Client: The target is the C-terminal domain-containing protein HupH, a hydrogenase expression protein from Rhodoblastus sp.
Target sequence: MMTQTLHASIPQEPPRLTGMSDAVFAEVAARLAEVVAGASAPPIELTAMPLTSEDRADLEQRLGRGEVFATIESAGRSEVWETQFSGVWFVRHFGENDRTASECIEFGAAPAILFSHRADMAAAARRLATALQPANAHETTDH
Starting binder sequence: HEEEEERRRRRRRERIKVEVELKKGGKTVKSQFVRDWEGGEDDSEEPRAMALMRRFFRGALYFRRKFRENRDDGPEDIQRTFQRFARELRR

This is the structural model for those sequences.
């Protein structure tokens, strides 16, 4: 029922799909196609996107869940799962009070967490270089 | 110096826990990997714990391949093998 004619600010009602779910889903398809063609594809960063709760729910429902679901608890809690589309992975990191801190969609045979970080590899390379020096094999200054 | 002691106490509380669930055709296999260490400023254990976690997760994906091949081993056989693999990583 009309309440009044004085304003144009009748709020949109809560369940709102804005088209963002459709846009993200189309981008998922495009990036997976790139991976199939032999290229790499960067992840889709969802955290800063203007997704309503309805957009997010719709996107997650459409992506679905495949064969692998993992939880990881270390300095924080994370969820990683393969969607129903092979090679498409959803990654969610949590912050304080179970609040989502970041989300992204990754593309490839495995989620990124399975690979060493570049910083860790650089540190290991430095340790290997030190170990190759005969003078440092036993530490000339006793360490 | 009180912050140093608190820092020392905090580094005694490092943990990584990973649970992986594999699903196909109404069948579910779960396993977990847990490693505790004393961390903080001495981070020699953290890189190793992360490497073992990665090996565990890679092992889960290997067992997903076997699961996907629709072998007649049954979920209990895959579960037992996956759990043995996780236990061996803790050595």
């Amino acid at each position: 029922m009309m309440t009044q004619t004085l304003h144009a600010s009748i709020p949109q009602e809560p369940p709102r799909l804005t088209g963002m779910s459709d846009a993200v889903f189309a981008e998922v398809a495009a990036r997976l196609a790139e991976v199939v063609a032999g290229a790499s594809a960067p992840p889709i960063e969802l955290t800063a996107m203007p997704l309503t709760s309805e957009d997010r729910a719709d996107l997650e429902q459409r992506l679905g869940r495949g064969e692998v679901f993992a939880t990881i608890e270390s300095a924080g809690r994370s969820e990683v799962w393969e969607t129903q589309f092979s090679g498409v992975w959803f990654v969610r990191h949590f912050g304080e009070n179970d609040r989502t801190a970041s989300e992204c969609i990754e593309f490839g045979a495995a989620p990124a967490i399975l690979f060493s970080h570049r910083a860790d590899m650089a540190a290991a390379a430095r340790r290997l270089a030190t170990a190759l020096q005969p003078a440092n094999a036993h530490e000339t200054t006793d360490h | 110096h009180e912050e140093e002691e608190e820092r020392r106490r905090r580094r005694r509380r490092e943990r990584i826990k990973v649970e992986v669930e594999l699903k196909k055709g109404g069948k579910t296999v779960k396993s977990q990997f847990v490693r505790d260490w004393e961390g903080g400023e001495d981070d020699s254990e953290e890189p190793r714990a992360m490497a073992l976690m990665r090996r565990f997760f890679r092992g889960a994906l290997y067992f997903r391949r076997k699961f996907r091949e629709n072998r007649d081993d049954g979920p209990e056989d895959i579960q037992r093998t996956f759990q043995r693999f996780a236990r061996e990583l803790r050595r």
Every structure and every outcome we discuss is computed by a structure prediction model; none has been tested in the lab. The first round pairs two swaps in the binder, Glu19 to Leu on its first strand and Arg64 to Gln on its second helix. What should I expect?

Consultant: The pair is expected to hurt, so the starting design stays the current lead. Leu19 keeps the backbone hydrogen bond that Glu19 made with the target's Thr71. Arg64 lay against the target's Glu67 and Val68 and formed a salt bridge with its Glu82. Gln64 still reaches Glu67 and Val68, but the salt bridge is gone, although the binder's Arg68 picks up one with Glu82. A likely reason is that neutral Gln suits this acidic spot less well than Arg.

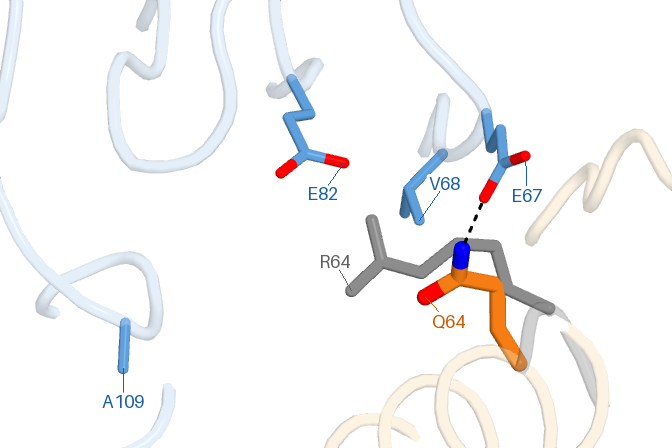
Arg64 to Gln near the target's Glu67, Val68, Glu82 and Ala109, with the old side chain gray, the new one orange and the target's residues blue. Each close-up shows one of several predicted models, with close polar atoms joined by dashes; the discussion ignores those that don't recur across predictions.

Client: Next, two swaps on the second helix: Arg54 to Tyr and Arg68 to Leu.

Consultant: Together they are expected to hurt badly, and neither is kept. In the current lead, Arg54's side chain hydrogen-bonds to the backbone of the target's Ile113 and rests on Leu114, while Arg68 forms a salt bridge with Glu67. With both replaced, the model finds no placement it trusts, so there are no new contacts to read. Losing two positive charges, one of them facing an acid, may contribute, but the round can't say which swap matters more.

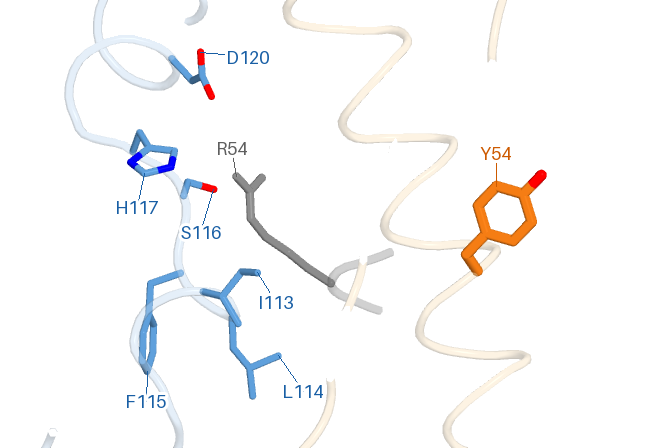
Arg54 to Tyr, the variant laid onto the earlier design's pose, near the target's Ile113, Leu114, Phe115, Ser116, His117 and Asp120.

Client: What about Arg15 to Trp at the start of the strand, with Arg64 to Ser on the helix?

Consultant: This is expected to hurt, and the current lead stands. Trp15 settles against the target's Glu73 and Ser74, which Arg15 only grazed, and the binder's Ile16 now also touches Ile72. On the helix, Ser64 keeps a hydrogen bond to Glu67 but loses Val68 and the salt bridge with Glu82. The added contacts at the strand apparently don't make up for that, perhaps because Ser is both short and uncharged.

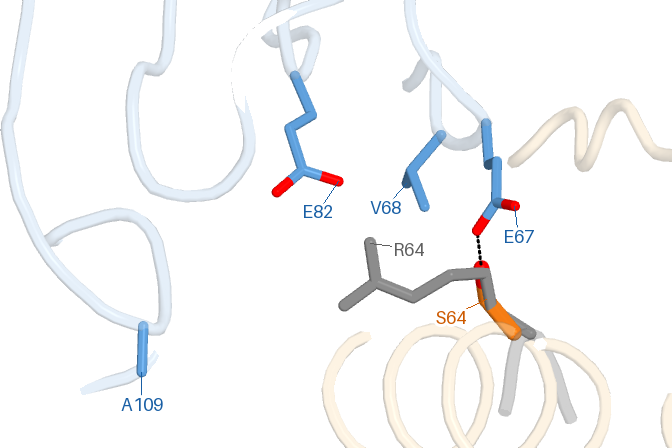
Arg64 to Ser near the target's Glu67, Val68, Glu82 and Ala109.

Client: Now Arg15 to Met on the strand and Met53 to Tyr on the second helix.

Consultant: A large loss is expected, so both swaps are dropped. Arg15 made only light contact with the target's Glu73 and Ser74, whereas Met53 sits against Ile113. The model reaches no dependable arrangement for the variant. Tyr is bulkier and more polar than Met, which may suit the greasy Ile113 poorly, but the two swaps came together and the blame can't be assigned.

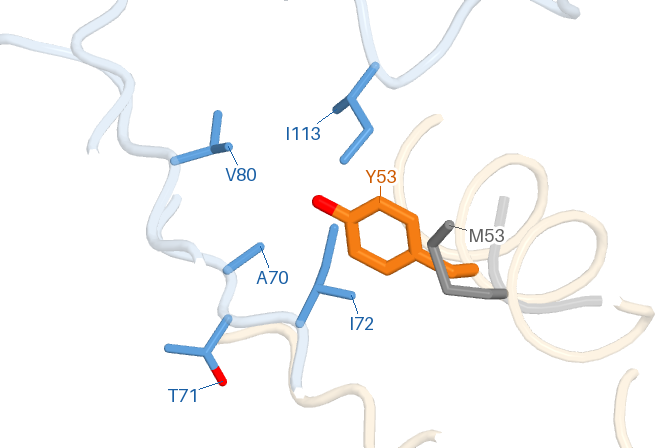
Met53 to Tyr near the target's Ala70, Thr71, Ile72, Val80 and Ile113.

Client: Two strand swaps this time, Lys17 to Arg and Leu22 to Tyr.

Consultant: They are expected to hurt, and the current lead is unchanged. The whole binder shifts. Residue 17's backbone used to pair with the target's Glu73 and now pairs with Thr71, while Arg15 takes over Glu73. Glu19 loses its pairing with Thr71, Val18 moves from Ile72 to Ala70, and Ile16 leaves Ser74 as Glu14 arrives there. Leu22 lay on Val68; Tyr22 lies on Glu67 instead. Trading a greasy partner for a charged one may be part of the cost.

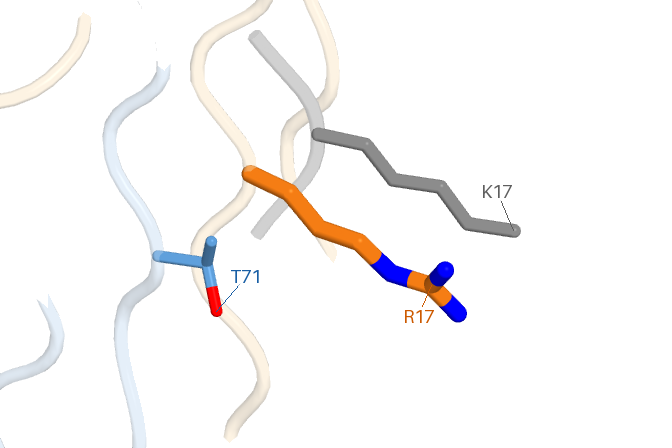
Lys17 to Arg, the old binder laid onto the new pose, near the target's Thr71.

Client: Staying on the strand, how about Val18 to Thr and Lys24 to Arg?

Consultant: No real change is expected, so the current lead stays as it is. Thr18 still rests on the target's Ile72, as Val18 did, and Arg24 keeps Lys24's salt bridge with Glu67. Both swaps are close in size, and the second preserves the positive charge, which fits the flat result.

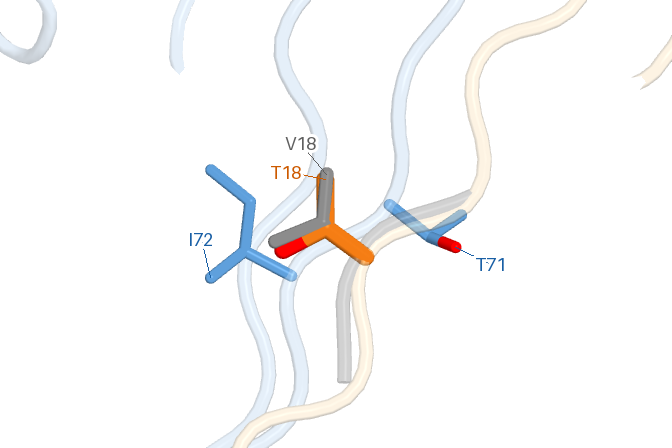
Val18 to Thr near the target's Thr71 and Ile72.

Client: Then the middle of the second helix: Phe57 to Tyr and Arg58 to Lys.

Consultant: That pair is expected to hurt a great deal, and neither swap is adopted. Phe57 fills a greasy area formed by the target's Ala70, Pro111, Ile113 and Leu114. Arg58's side chain hydrogen-bonds to Leu114's backbone and also lies against that residue. No reliable pose emerges once both change. Tyr brings a polar hydroxyl into greasy surroundings, a plausible problem, though the Lys swap could share the blame.

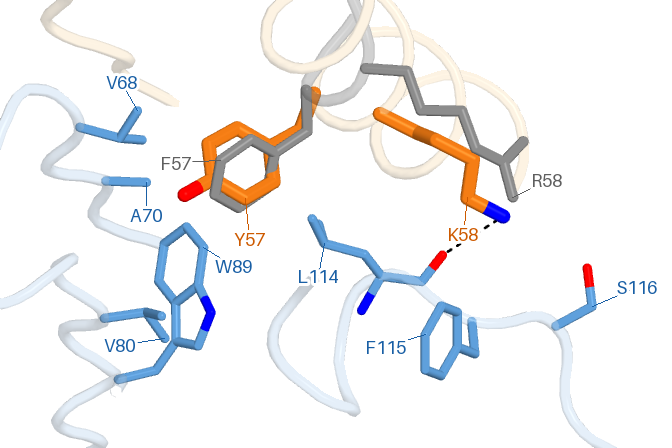
Phe57 to Tyr and Arg58 to Lys near the target's Val68, Ala70, Val80, Trp89, Leu114, Phe115 and Ser116.

Client: Back on the strand, Val18 to Gln with Glu19 to Arg?

Consultant: A severe loss is expected, and the current lead holds. Val18 rests on the target's Ile72, and Glu19 pairs with Thr71 through its backbone. The model can't place the variant with confidence. Polarity at 18 isn't a full answer, since Thr was tolerated there, and the old contacts don't show why Arg19 would matter. The cause stays open.

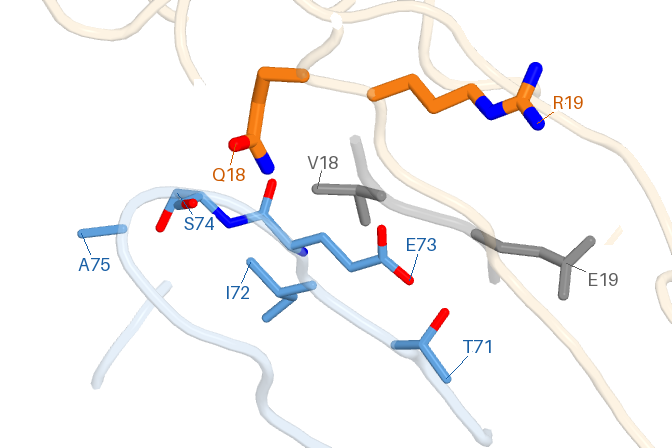
Val18 to Gln and Glu19 to Arg, the variant laid onto the earlier design's pose, near the target's Thr71, Ile72, Glu73, Ser74 and Ala75.

Client: And Ile16 to Thr with Glu21 to Leu, also on the strand?

Consultant: It is expected to hurt severely, so both are set aside. Ile16 touches the target's Ser74, and Glu21 pairs with Phe69 through its backbone. Again the model offers no trustworthy pose. A side-chain swap needn't remove a backbone hydrogen bond, so the known contacts don't explain the size of the drop.

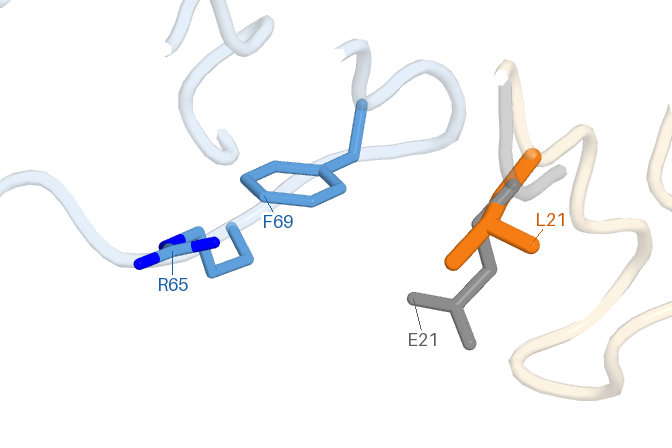
Glu21 to Leu near the target's Arg65 and Phe69.

Client: Now Ile16 to Leu on the strand with Leu61 to Phe on the second helix.

Consultant: This pair is expected to help, and the design carrying both becomes the current lead. Leu61 lay on the target's Val68 and Leu114; Phe61 keeps Leu114, leaves Val68 and gains Trp89 and Ala110. Leu16 only brushes Ile72, Glu73 and Ser74. There are costs: Arg54 and Arg58 lose their hydrogen bonds to the backbones of Ile113 and Leu114, and Phe57 swaps Pro111 for Ile72. An aromatic ring against Trp89 is a reasonable source of the gain, but Leu16 came along with it.

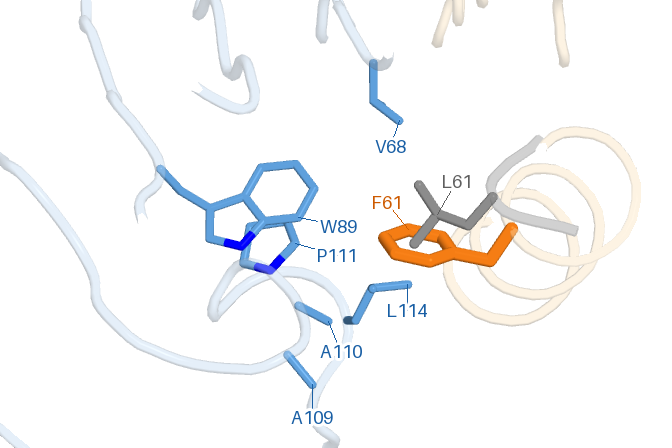
Leu61 to Phe near the target's Val68, Trp89, Ala109, Ala110, Pro111 and Leu114.

Client: From that lead, Leu16 to Met and Phe57 to Trp?

Consultant: The outcome is expected to be worse, and the lead keeps Leu16 and Phe57. Met16 settles on the target's Ser74. Trp57 leaves Ile72 but holds Ala70 and Leu114 and adds Val68, Pro111 and Ile113. That is a wider set of neighbors, yet the prediction drops, and the contacts don't explain why.

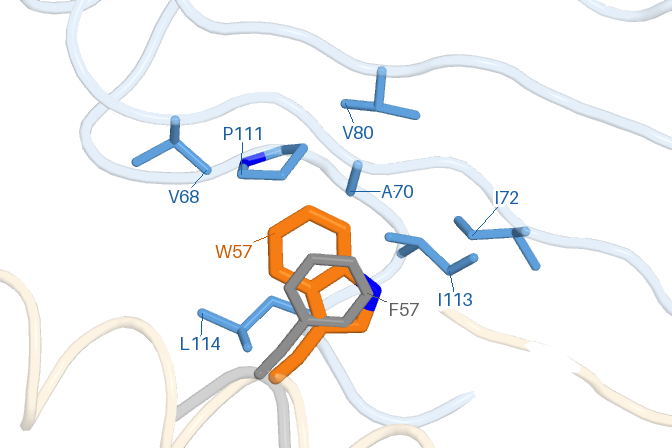
Phe57 to Trp near the target's Val68, Ala70, Ile72, Val80, Pro111, Ile113 and Leu114.

Client: Two more on the helix: Arg55 to Ile and Arg68 to Tyr.

Consultant: They are expected to hurt, so the current lead remains. Residue 55 has no steady contact with the target before or after. Arg68 both lies against Glu67 and forms a salt bridge with it; Tyr68 keeps only a hydrogen bond. Elsewhere, Arg58 regains its bond to Leu114's backbone, while Arg54 leaves Phe115. The likeliest reason is that neutral Tyr can't replace Arg's charge beside an acid.

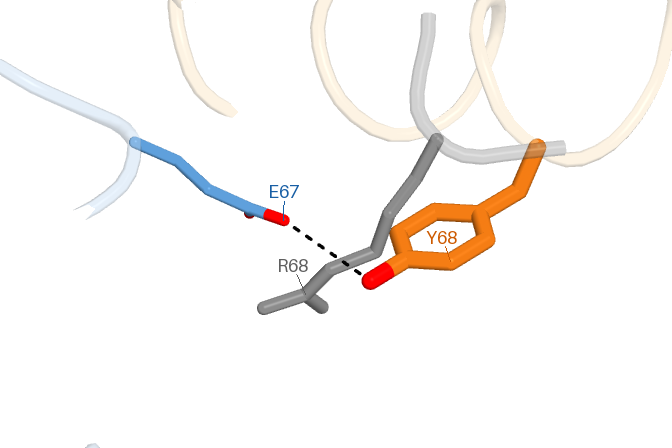
Arg68 to Tyr near the target's Glu67.

Client: On the strand, Val18 to Ile and Lys23 to Arg?

Consultant: Both are carried forward, because the pair is expected to help; this is the new current lead. Ile18 stays on the target's Ile72, and residue 23 keeps its backbone pairing with Glu67. Arg23 does sit near the target's Arg65, a like charge. On the helix, Phe57 returns to Pro111 and leaves Ile72, and Arg58 regains its bond to Leu114's backbone. Ile's slightly larger greasy side chain may help against Ile72, though the swaps weren't separated.

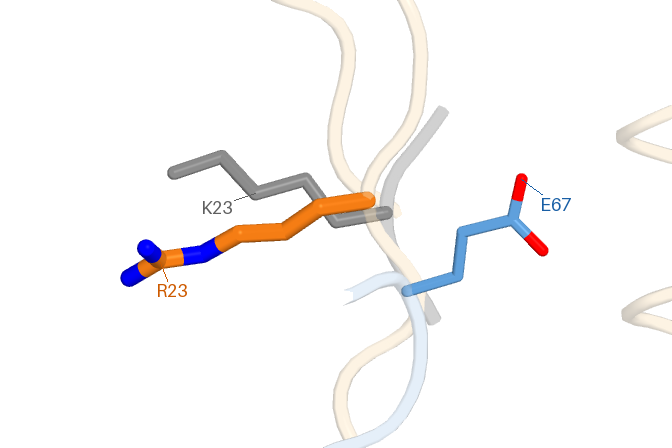
Lys23 to Arg near the target's Glu67.

Client: Starting from there, Ile18 to Phe and Phe61 to Tyr?

Consultant: A large loss is expected, and neither swap is kept. Phe18 still covers the target's Ile72 and adds Ala70. Phe61 rested on Trp89 and Leu114, but Tyr61 barely meets Trp89 and Ala109. Tyr's polar hydroxyl may fit this greasy patch poorly, though Phe18 could also contribute.

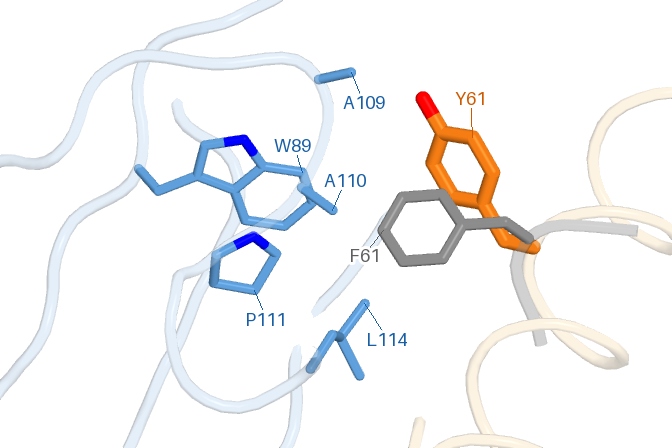
Phe61 to Tyr near the target's Trp89, Ala109, Ala110, Pro111 and Leu114.

Client: What about Met50 to Glu and Ala60 to Met, both on the second helix?

Consultant: Together they are expected to hurt badly, so the current lead stands. Neither original residue steadily touches the target, and Glu50 doesn't either. Met60 reaches Val68. Around it, Val20 gains Ala70, Met53 gains Ile72, Phe57 trades Pro111 for Ile72, and Arg64 no longer lies against Glu67. Met is much larger than Ala, so it may be disturbing its neighbors.

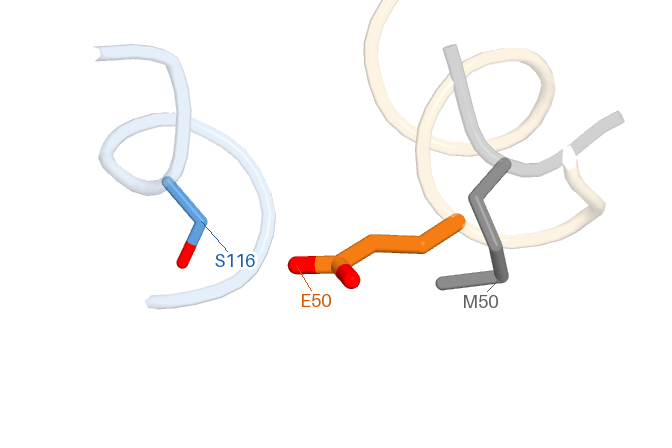
Met50 to Glu, the old binder laid onto the new pose, near the target's Ser116.

Client: And Met50 to Glu again, this time with Pro47 to Arg near the start of that helix?

Consultant: The prediction is essentially level, so the current lead isn't replaced. Arg47 gains a salt bridge with the target's Asp120, and Glu50 still touches nothing steadily. The new charge pair brings no visible benefit. Since Glu50 is tolerated here, Ala60 to Met looks the likelier culprit in the previous round, though that remains an inference.

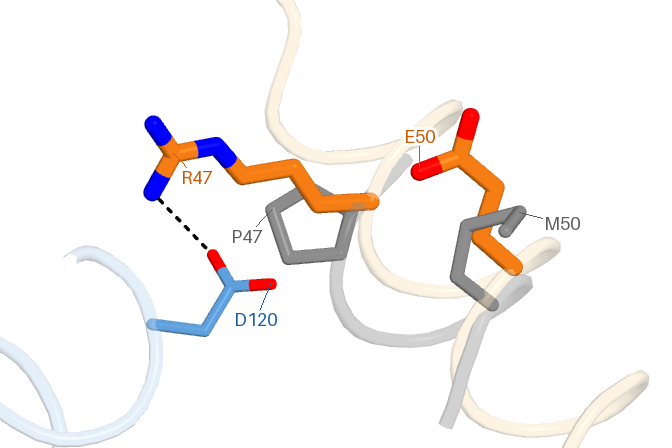
Pro47 to Arg and Met50 to Glu near the target's Asp120.

Client: Which design finishes best, and what does it carry?

Consultant: The best is the lead that gained Ile18 and Arg23. It differs from the start by Ile16 to Leu, Val18 to Ile, Lys23 to Arg and Leu61 to Phe, and is predicted to be plainly better than the start.
Final binder sequence: HEEEEERRRRRRRERLKIEVELRKGGKTVKSQFVRDWEGGEDDSEEPRAMALMRRFFRGAFYFRRKFRENRDDGPEDIQRTFQRFARELRR

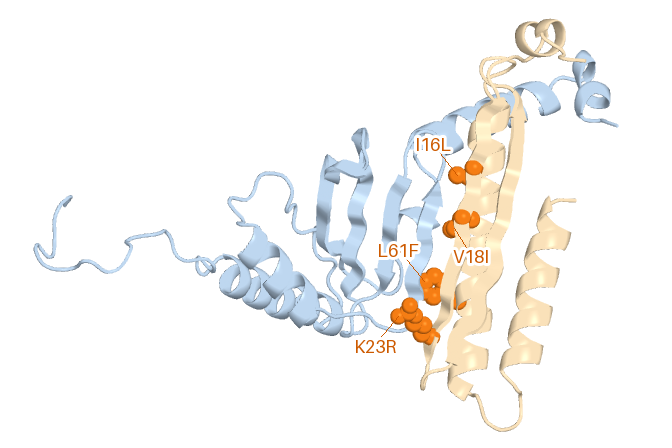
The whole final complex, with the target pale blue, the binder pale orange and the side chains that differ from the start shown as orange spheres.

Client: So what does this target want from a binder?

Consultant: The predictions favor two surfaces working together. One is a strand whose backbone, at residues 17, 19, 21 and 23, pairs with the target's Glu73, Thr71, Phe69 and Glu67. Along it, position 18 favors a modest greasy side chain against Ile72: Ile came with a gain and Thr was neutral, while Gln and Phe each appeared in pairs that lost badly. Leu22 on Val68 is worth keeping.

The other is the second helix. Phe is favored at 57 and 61, where it meets greasy residues including Leu114; Tyr at either position came with a large loss, and Trp at 57 with a plain one. Met53 also belongs to this greasy contact. Arg is favored at 64 and 68, beside Glu67 and Glu82, since every neutral replacement tried came with a loss. Arg54 and Arg58 look worth keeping too, though their swaps were never isolated.

What to avoid, then, is polar groups in the greasy patch, lost positive charge beside the acids and, more tentatively, bulk at Ala60. Nor is a new contact a gain in itself: Trp57 and Arg47 both added some without a better prediction.